Scientist: The target is a MoaD/ThiS family protein: MTIVPVHVRMFTTLVALSKTKQPSFDVEWREGMTVADIVAAEGFSEQDAEAIAAIVNSEQSESDRTLHDGDEVEFIVNLQGGAGVDSPVENPARRVDTPSGGP

The starting binder is a nanobody: QVQLVESGGGLAKPGGSLRLSCVATGTISSLNLMGWYRQAPGKDRELVAEIDSGGVTWYADSVKGRFTISRDDAKNAVYLQMSDLKSEDTAVYYCNIRDILRTGGRYTRQDYWGQGTRVTVSS

A model of the two together, with the target as the first chain:
């Protein structure tokens, strides 16, 4: 019985805000695991988590979506039509310095 | 359809320098991430460096201080300046662009790869 881990990737801007501090890594999958569980495990604040969108297997998913082993999850900045976050490329990088560098 | 064209690979001696270039044809959205991966014979492909659309960079420890990634959005291009090359840097280098599209208020990701450019470092 081999469980395939969930593969996590994130935009470089988010790396410095995350607990793991890596642009990609594997997470052990468990039955019932959701996108929200990974967001919480990475320690994003509630405010930062509201600005994060999750792409599961190339398509946006909600935070309560249940994951399967072998899923690929990528976190990006959510650029919603609204105050302060409606720029396609500007929002989180201008508020939080992200260190350049590796693991 | 987006295609990535890599160039700049070749033969270098230890301590030498090379500059890799990757130019995307077609349209890339304003929210994207560009990076360089490498694969040495018999090894898994590994991330070398990446830069997001906000200009924030990341480097693998094995290249930090020796390699510099940069981008030119007007040309849809990403570059890897490699300095102080070592035999361990011998690999095929691949350009990757992860382009984030928004359709109907939902995000999707398109993942583009180049065909690779070989870098050989030997005395």
């Amino acid at each position: 019985m081999t469980i395939v881990p969930v593969h996590v990737r994130m935009f470089t801007t988010l790396v410095a805000l995350s607990k793991t501090k890596q642009p990609s890594f594997d997470v052990e999958w468990r039955e019932g695991m959701t996108v929200a569980d990974i967001v919480a495990a990475e320690g994003f604040s509630e405010q930062d988590a509201e600005a994060i969108a999750a792409i599961v297997n190339s398509e946006q998913s909600e935070s309560d979506r249940t994951l399967h082993d072998g899923d690929e999850v990528e976190f990006i900045v959510n650029l919603q039509g609204g105050a302060g976050v409606d720029s396609p490329v500007e929002n989180p990088a201008r508020r939080v310095d992200t260190p350049s560098g590796g693991p | 359809q987006v295609q990535l064209v890599e160039s700049g690979g070749g033969l270098a001696k230890p301590g030498g320098s090379l500059r890799l270039s990757c130019v995307a044809t077609g349209t890339i959205s304003s929210l994207n991430l560009m990076g360089w991966y490498r694969q040495a014979p018999g090894k898994d492909r590994e991330l070398v460096a990446e830069i997001d659309s906000g200009g924030v960079t990341w480097y693998a420890d094995s290249v930090k201080g020796r390699f510099t990634i940069s981008r030119d959005d007007a040309k849809n291009a990403v570059y890897l300046q490699m300095s102080d090359l070592k035999s361990e840097d011998t690999a095929v280098y691949y350009c990757n662009i992860r382009d984030i599209l928004r359709t109907g208020g939902r995000y999707t990701r398109q993942d583009y790869w180049g065909q690779g450019t070989r870098v050989t470092v030997s005395s």

Where do they meet?

Colleague: The complexes are computer models, so structures and binding outcomes alike are predicted rather than measured. Numbering is sequential along each chain, with no antibody scheme. The binder's CDR1 and CDR2 cover target F11, T12, T13 and P23. CDR3 lies across hydrophobic target I55 and I76, the S58 to E62 loop, and a charged cluster of R9, E72 and E74.

Scientist: Each trial substitutes binder residues in the incumbent, the best design so far. In CDR2, D52 packs against target F11 and T12 and hydrogen-bonds to T13. Would D52->S be expected to raise or lower binding?

Colleague: Lower it, most likely. Serine only grazes F11 and T12 and loses the T13 bonds, which probably need the carboxylate's reach.

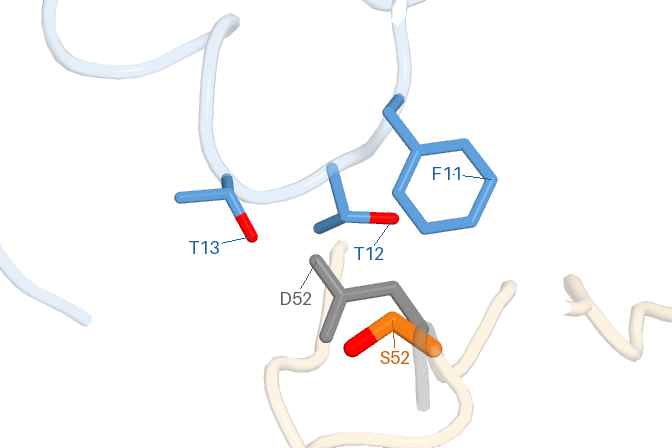
D52->S beside target F11, T12 and T13, with the old side chain gray, the new one orange and target residues blue. In every panel, a dashed line is a polar contact in that particular model; the discussion ignores those that don't recur across predictions.

Scientist: Y107 in CDR3 rests on target A53, I55 and I76 and hydrogen-bonds to Q60, N78 and L79. How does Y107->E fare against the incumbent?

Colleague: It is predicted to fare worse. Glutamate keeps only the Q60 contacts, and the binder shifts, separating its R106 from target E62. A charge seems a poor replacement for a ring covering hydrophobic surface.

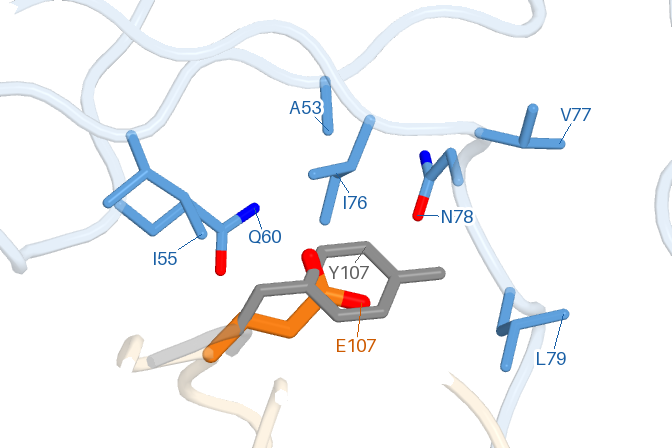
Y107->E among target A53, I55, Q60, I76 and N78.

Scientist: W58 in CDR2 leans on target P23. Rate W58->F as positive, negative or null for predicted affinity.

Colleague: Null, most likely, so tryptophan stays. In a shifted pose, phenylalanine touches target P23 and Q22, suggesting that a smaller aromatic face serves the proline about equally.

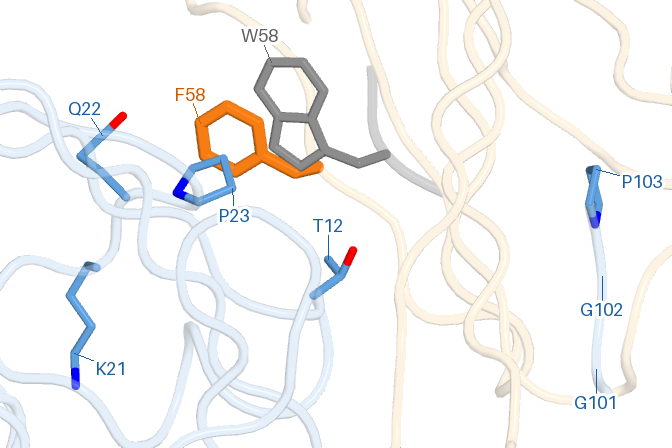
W58->F near target Q22 and P23.

Scientist: E50 in CDR2 also touches target P23. What happens to modelled binding with E50->F?

Colleague: It likely goes down. The ring meets target R9, P23 and S24, but the binder moves and its D52 trades bonds to target T13 for bonding to T12. The bulk may displace CDR2.

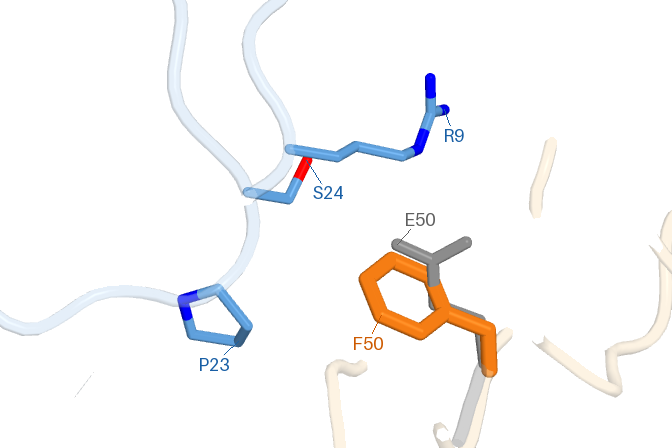
E50->F by target R9, P23 and S24, with the old binder laid onto the new pose.

Scientist: Besides covering the hydrophobic patch, binder Y107 pairs its backbone with target Q60. Is Y107->P predicted to raise or lower binding?

Colleague: Lower it greatly, most likely. No reliable pose emerges, so new contacts are unknown. Proline lacks both the aromatic ring and a backbone NH, which plausibly undermines packing and pairing together.

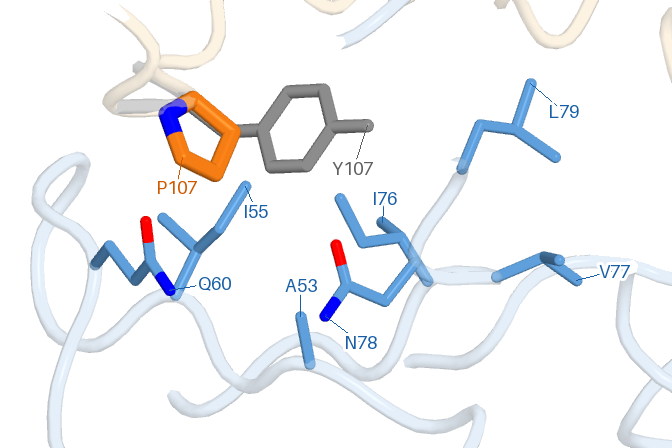
Y107->P with target I55, Q60, I76 and N78.

Scientist: L31 in CDR1 touches target F11 and L79, while R102 in CDR3 touches Q80 and bonds to the L79 backbone. How does L31->M with R102->Y fare?

Colleague: Better, by prediction, and both enter the incumbent. Methionine keeps leucine's partners, and tyrosine keeps only Q80. As the pose shifts, binder T108 reaches target E59 and binder R106 loses its salt bridge to E62. Packing may improve, but neither substitution can be credited alone.

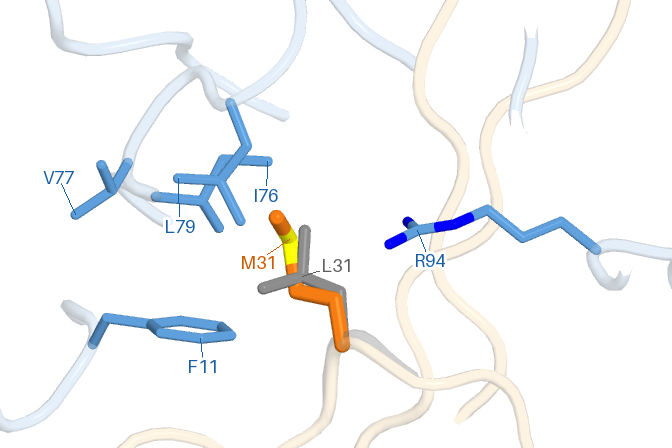
L31->M near target F11, I76 and L79, with the old binder laid onto the new pose.

Scientist: Binder E50 now only brushes target M10, T12 and P23, and Y112 in CDR3 has no lasting contact. How would you rate E50->Q with Y112->I for expected affinity?

Colleague: Null, most likely, and neither is kept. Glutamine bonds to T12 and the M10 backbone and rests on P23, while isoleucine stays clear. The new bonds may merely repay the cost of shedding water.

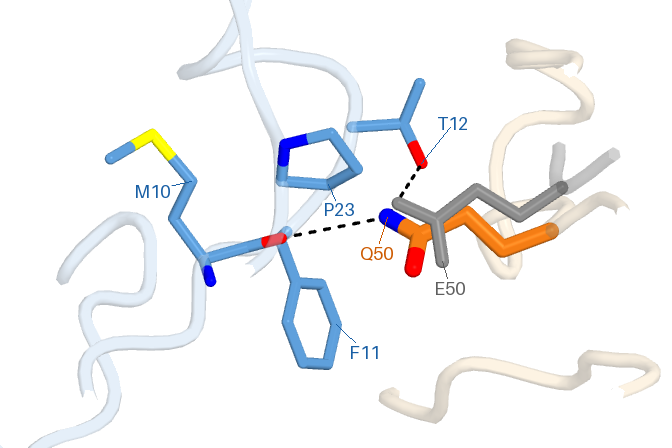
E50->Q beside target M10, T12 and P23.

Scientist: What happens to predicted binding when W58->V replaces the ring lying on target P23?

Colleague: It likely goes down sharply. Valine touches target T12, V15 and P23, but binder D52 loses target T13 and binder I100 loses F11. A small branched side chain apparently cannot seat the binder as an aromatic one does.

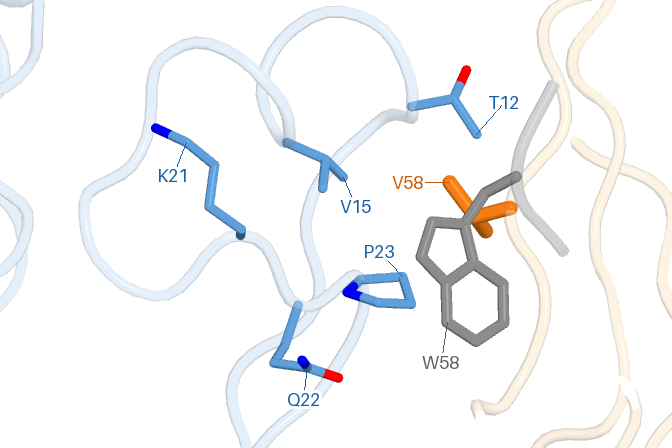
W58->V among target T12, V15 and P23.

Scientist: L33 in CDR1 sits against target F11, and R106 in CDR3 bonds to the target's Q60 backbone. Would L33->K with R106->Y be expected to raise or lower binding?

Colleague: Lower it greatly, most likely. Lysine keeps F11, bonds to the target's M10 backbone and forms a salt bridge with E74, while tyrosine rests on Q60. Yet binder D52 loses its T12 packing and T13 bonds. Burying lysine may be costly, though its effect is not isolated.

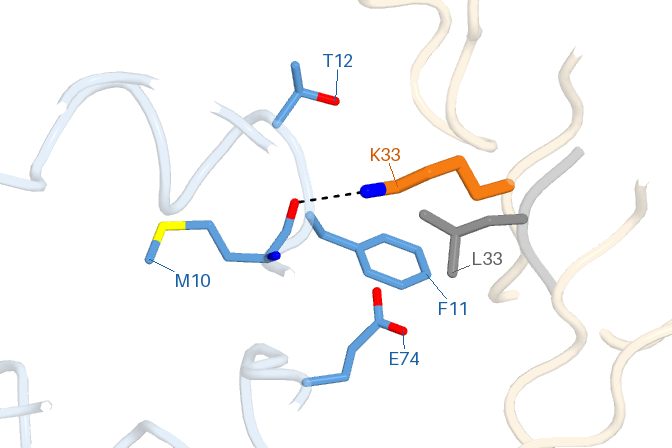
L33->K near target M10, F11 and E74.

Scientist: S53 in CDR2 just skims target F11. How does S53->A fare?

Colleague: Worse, in the prediction. Alanine makes no steady contact, and neighboring binder D52 loses target F11 and T13. The serine hydroxyl may help shape the loop.

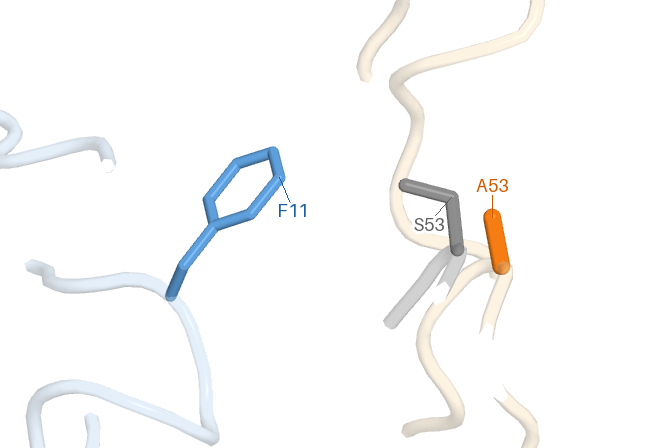
S53->A beside target F11.

Scientist: D111 in CDR3 forms a salt bridge with target R9. Rate D111->E for computed affinity.

Colleague: Positive, most likely, and it joins the incumbent. The bridge persists in a shifted pose, although glutamate sits near the like charge of target E72. Its extra length may allow better geometry with R9.

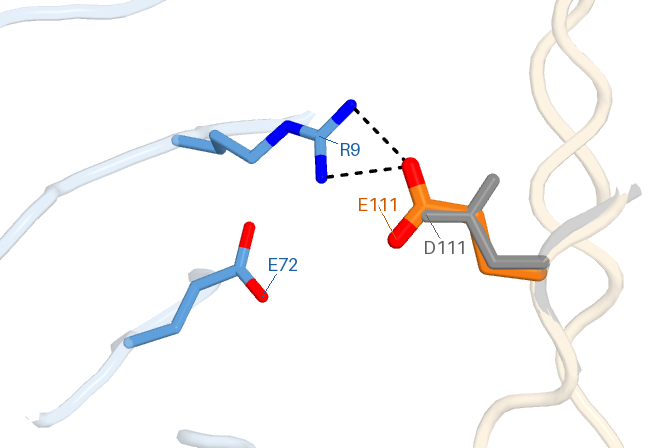
D111->E with target R9 and E72.

Scientist: Binder L33 still touches target F11, and T108 in CDR3 grazes target I55, S58 and E59. What happens to modelled binding with L33->A and T108->H?

Colleague: It likely goes up, and both carry forward. Alanine retains F11, histidine packs and hydrogen-bonds with E59, and binder N96 gains a bond to target R9. Either a firmer hold on E59 or less crowding near F11 could contribute.

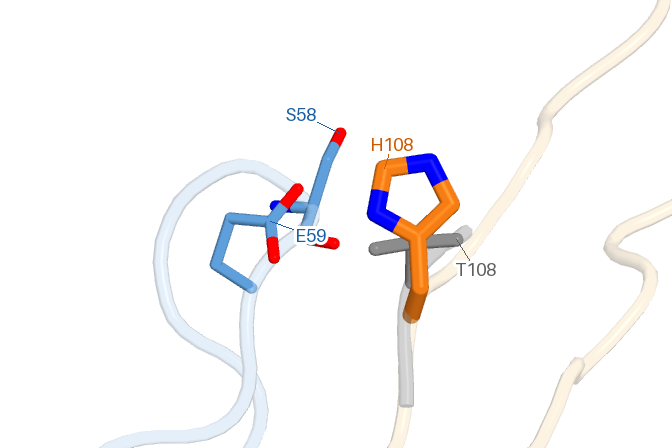
T108->H beside target S58 and E59.

Scientist: Binder H108 now holds target E59, and binder E111 pairs with R9. Is H108->R with E111->R predicted to raise or lower binding?

Colleague: Lower it greatly, most likely. The arginines form salt bridges with target E59 and E72 respectively, but R111 lies close to the target's positive R9. The binder shifts, and its framework residues Y37 and L47 lose R9 and P23. Repulsion is a plausible cause, though two things change at once.

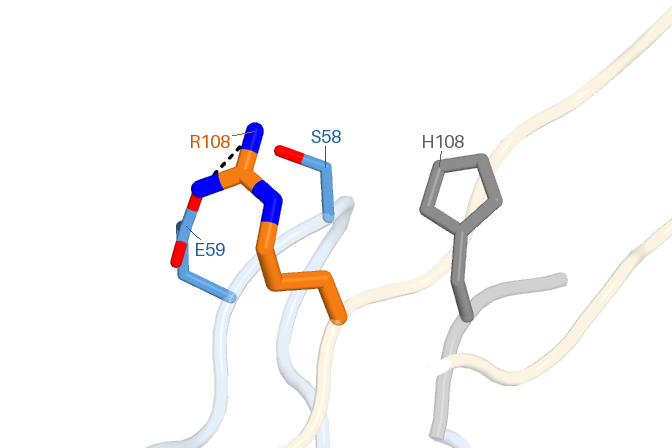
H108->R beside target S58 and E59.

Scientist: Binder D52 touches target F11 and bonds to T12 and T13, while N96 in CDR3 bonds to R9. How does D52->E with N96->D fare?

Colleague: It is expected to fare worse. Glutamate keeps the T12 and T13 backbones but bonds to the side chain of T12 instead of T13, and D96 hardly reaches R9. Either disturbance could be responsible.

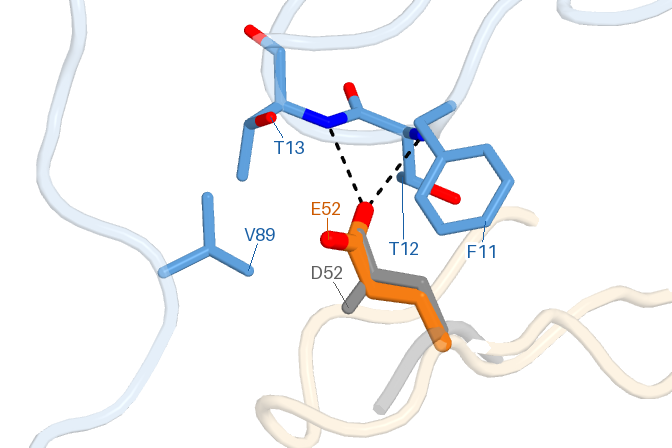
D52->E by target F11, T12 and T13, with the old binder laid onto the new pose.

Scientist: Binder S53 lightly touches target F11, and G104 in CDR3 has no stable partner. How would you rate S53->I with G104->L for predicted affinity?

Colleague: Negative, most likely. Neither new side chain engages the target, so the contacts do not explain it.

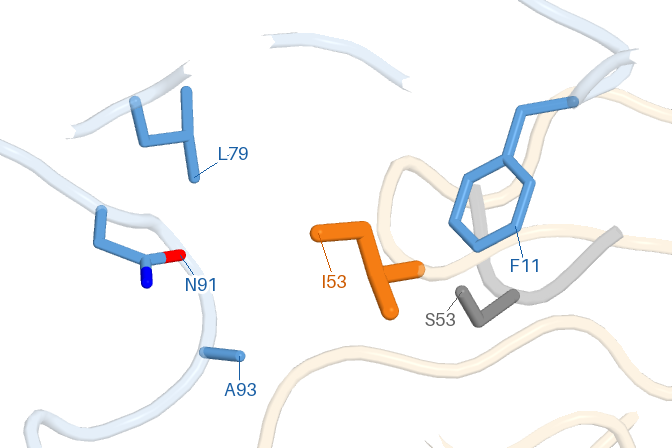
S53->I with target F11 and L79.

Scientist: What happens to computed binding when E111->F replaces the acid paired with target R9?

Colleague: It likely drops steeply. Phenylalanine merely brushes target S58. Binder E50 takes up a bridge to R9, but binder L47 loses P23 and D52 loses T13. The acid at 111 seems to help fix the whole pose.

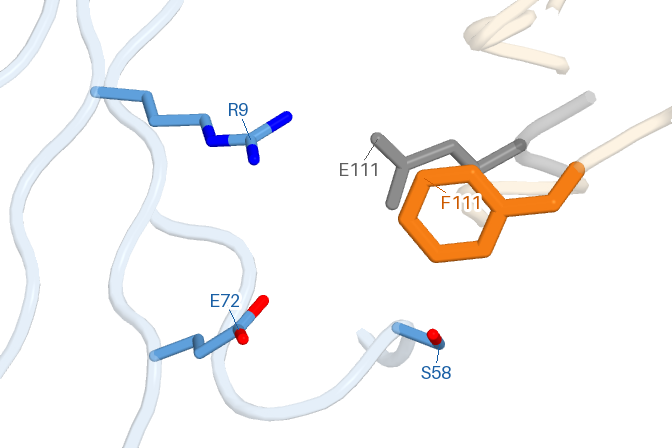
E111->F among target R9, S58 and E72.

Scientist: R98 in CDR3 lies against target R9 and bridges to E74, while binder E111 bridges to R9. Would R98->W with E111->D be expected to raise or lower binding?

Colleague: Lower it greatly, most likely. Tryptophan contacts target R9, M10 and F11 and hydrogen-bonds to E74, and aspartate keeps its R9 bridge. However, position 98 loses its salt bridge and binder I100 leaves F11. Those losses may compound the cost of undoing the earlier gain at 111.

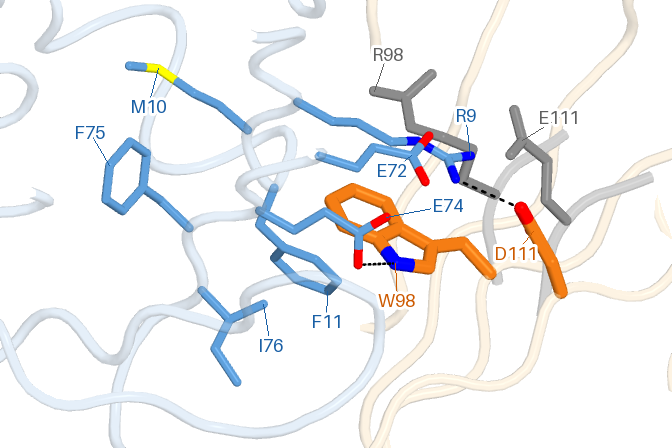
R98->W and E111->D near target R9, M10, F11, E72 and E74.

Scientist: L101 in CDR3 makes no persistent target contact. How does L101->G fare?

Colleague: Worse, by prediction. Glycine makes none either, but binder N96 loses its bond to target R9. Added flexibility may loosen CDR3.

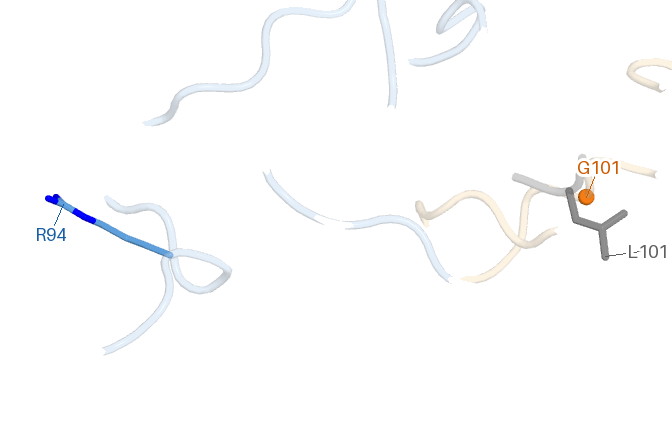
L101->G with target R94.

Scientist: Binder W58 still rests on target P23. Rate W58->M for predicted affinity.

Colleague: Strongly negative, most likely. Methionine touches target P23 and S24, but binder L47 slips off P23 and D52 off T13. Taken with phenylalanine and valine, this suggests that a flat ring matters here beyond hydrophobicity.

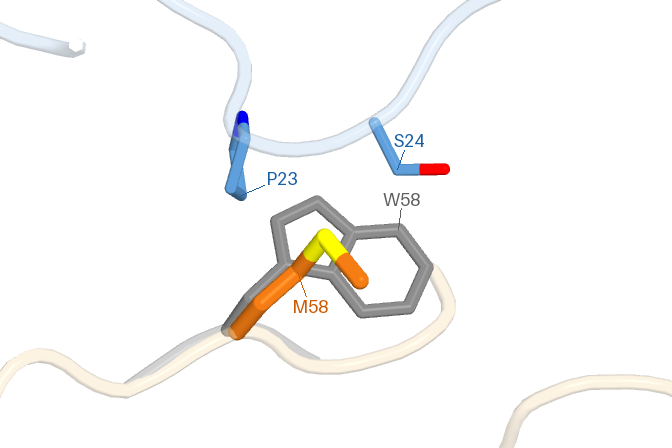
W58->M by target P23 and S24, with the old binder laid onto the new pose.

Scientist: Which design comes out best overall?

Colleague: The one carrying L31->M, L33->A, R102->Y, T108->H and D111->E. Its interface is confidently modelled, and it is predicted to bind far better than the start.

Its sequence is: QVQLVESGGGLAKPGGSLRLSCVATGTISSMNAMGWYRQAPGKDRELVAEIDSGGVTWYADSVKGRFTISRDDAKNAVYLQMSDLKSEDTAVYYCNIRDILYTGGRYHRQEYWGQGTRVTVSS

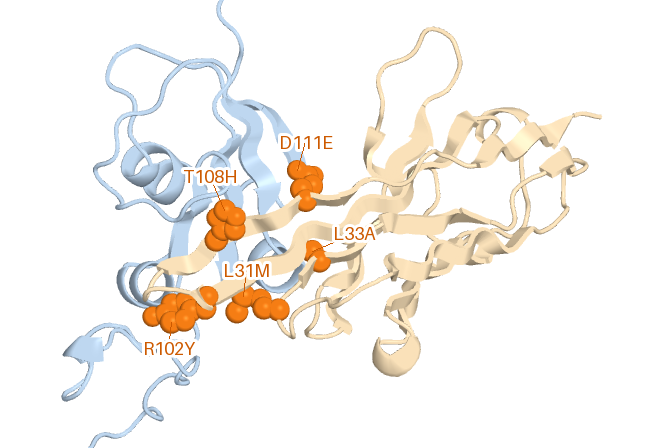
The final complex, with the target pale blue, the binder pale orange and side chains that differ from the start as orange spheres.

Scientist: What does this target want from a binder?

Colleague: In CDR2, the predictions favor aspartate at 52 to hydrogen-bond with target T12 and T13, serine beside it at 53, and an aromatic ring at 58 against target P23. In CDR3, they favor tyrosine at 107 over target I55 and I76, with its backbone paired to Q60, and an acid at 111, preferably glutamate, facing target R9. Binder R98 and R109 supply positive charge to the target's acidic pair, E72 and E74, though neither is tested alone.

Binder M31, A33 and I100 give target F11 nonpolar neighbors, while binder Y102 meets Q80 and H108 meets E59. The gains at 31, 33, 102 and 108 come in pairs, so their individual value is uncertain.

The predictions argue against glutamate or proline at 107, a nonaromatic residue at 58, a bulky ring at 50, glycine at 101 and removing the acid at 111. New contacts alone are a poor guide: every variant that breaks binder D52 away from target T13 is predicted to bind worse, whatever it gains elsewhere.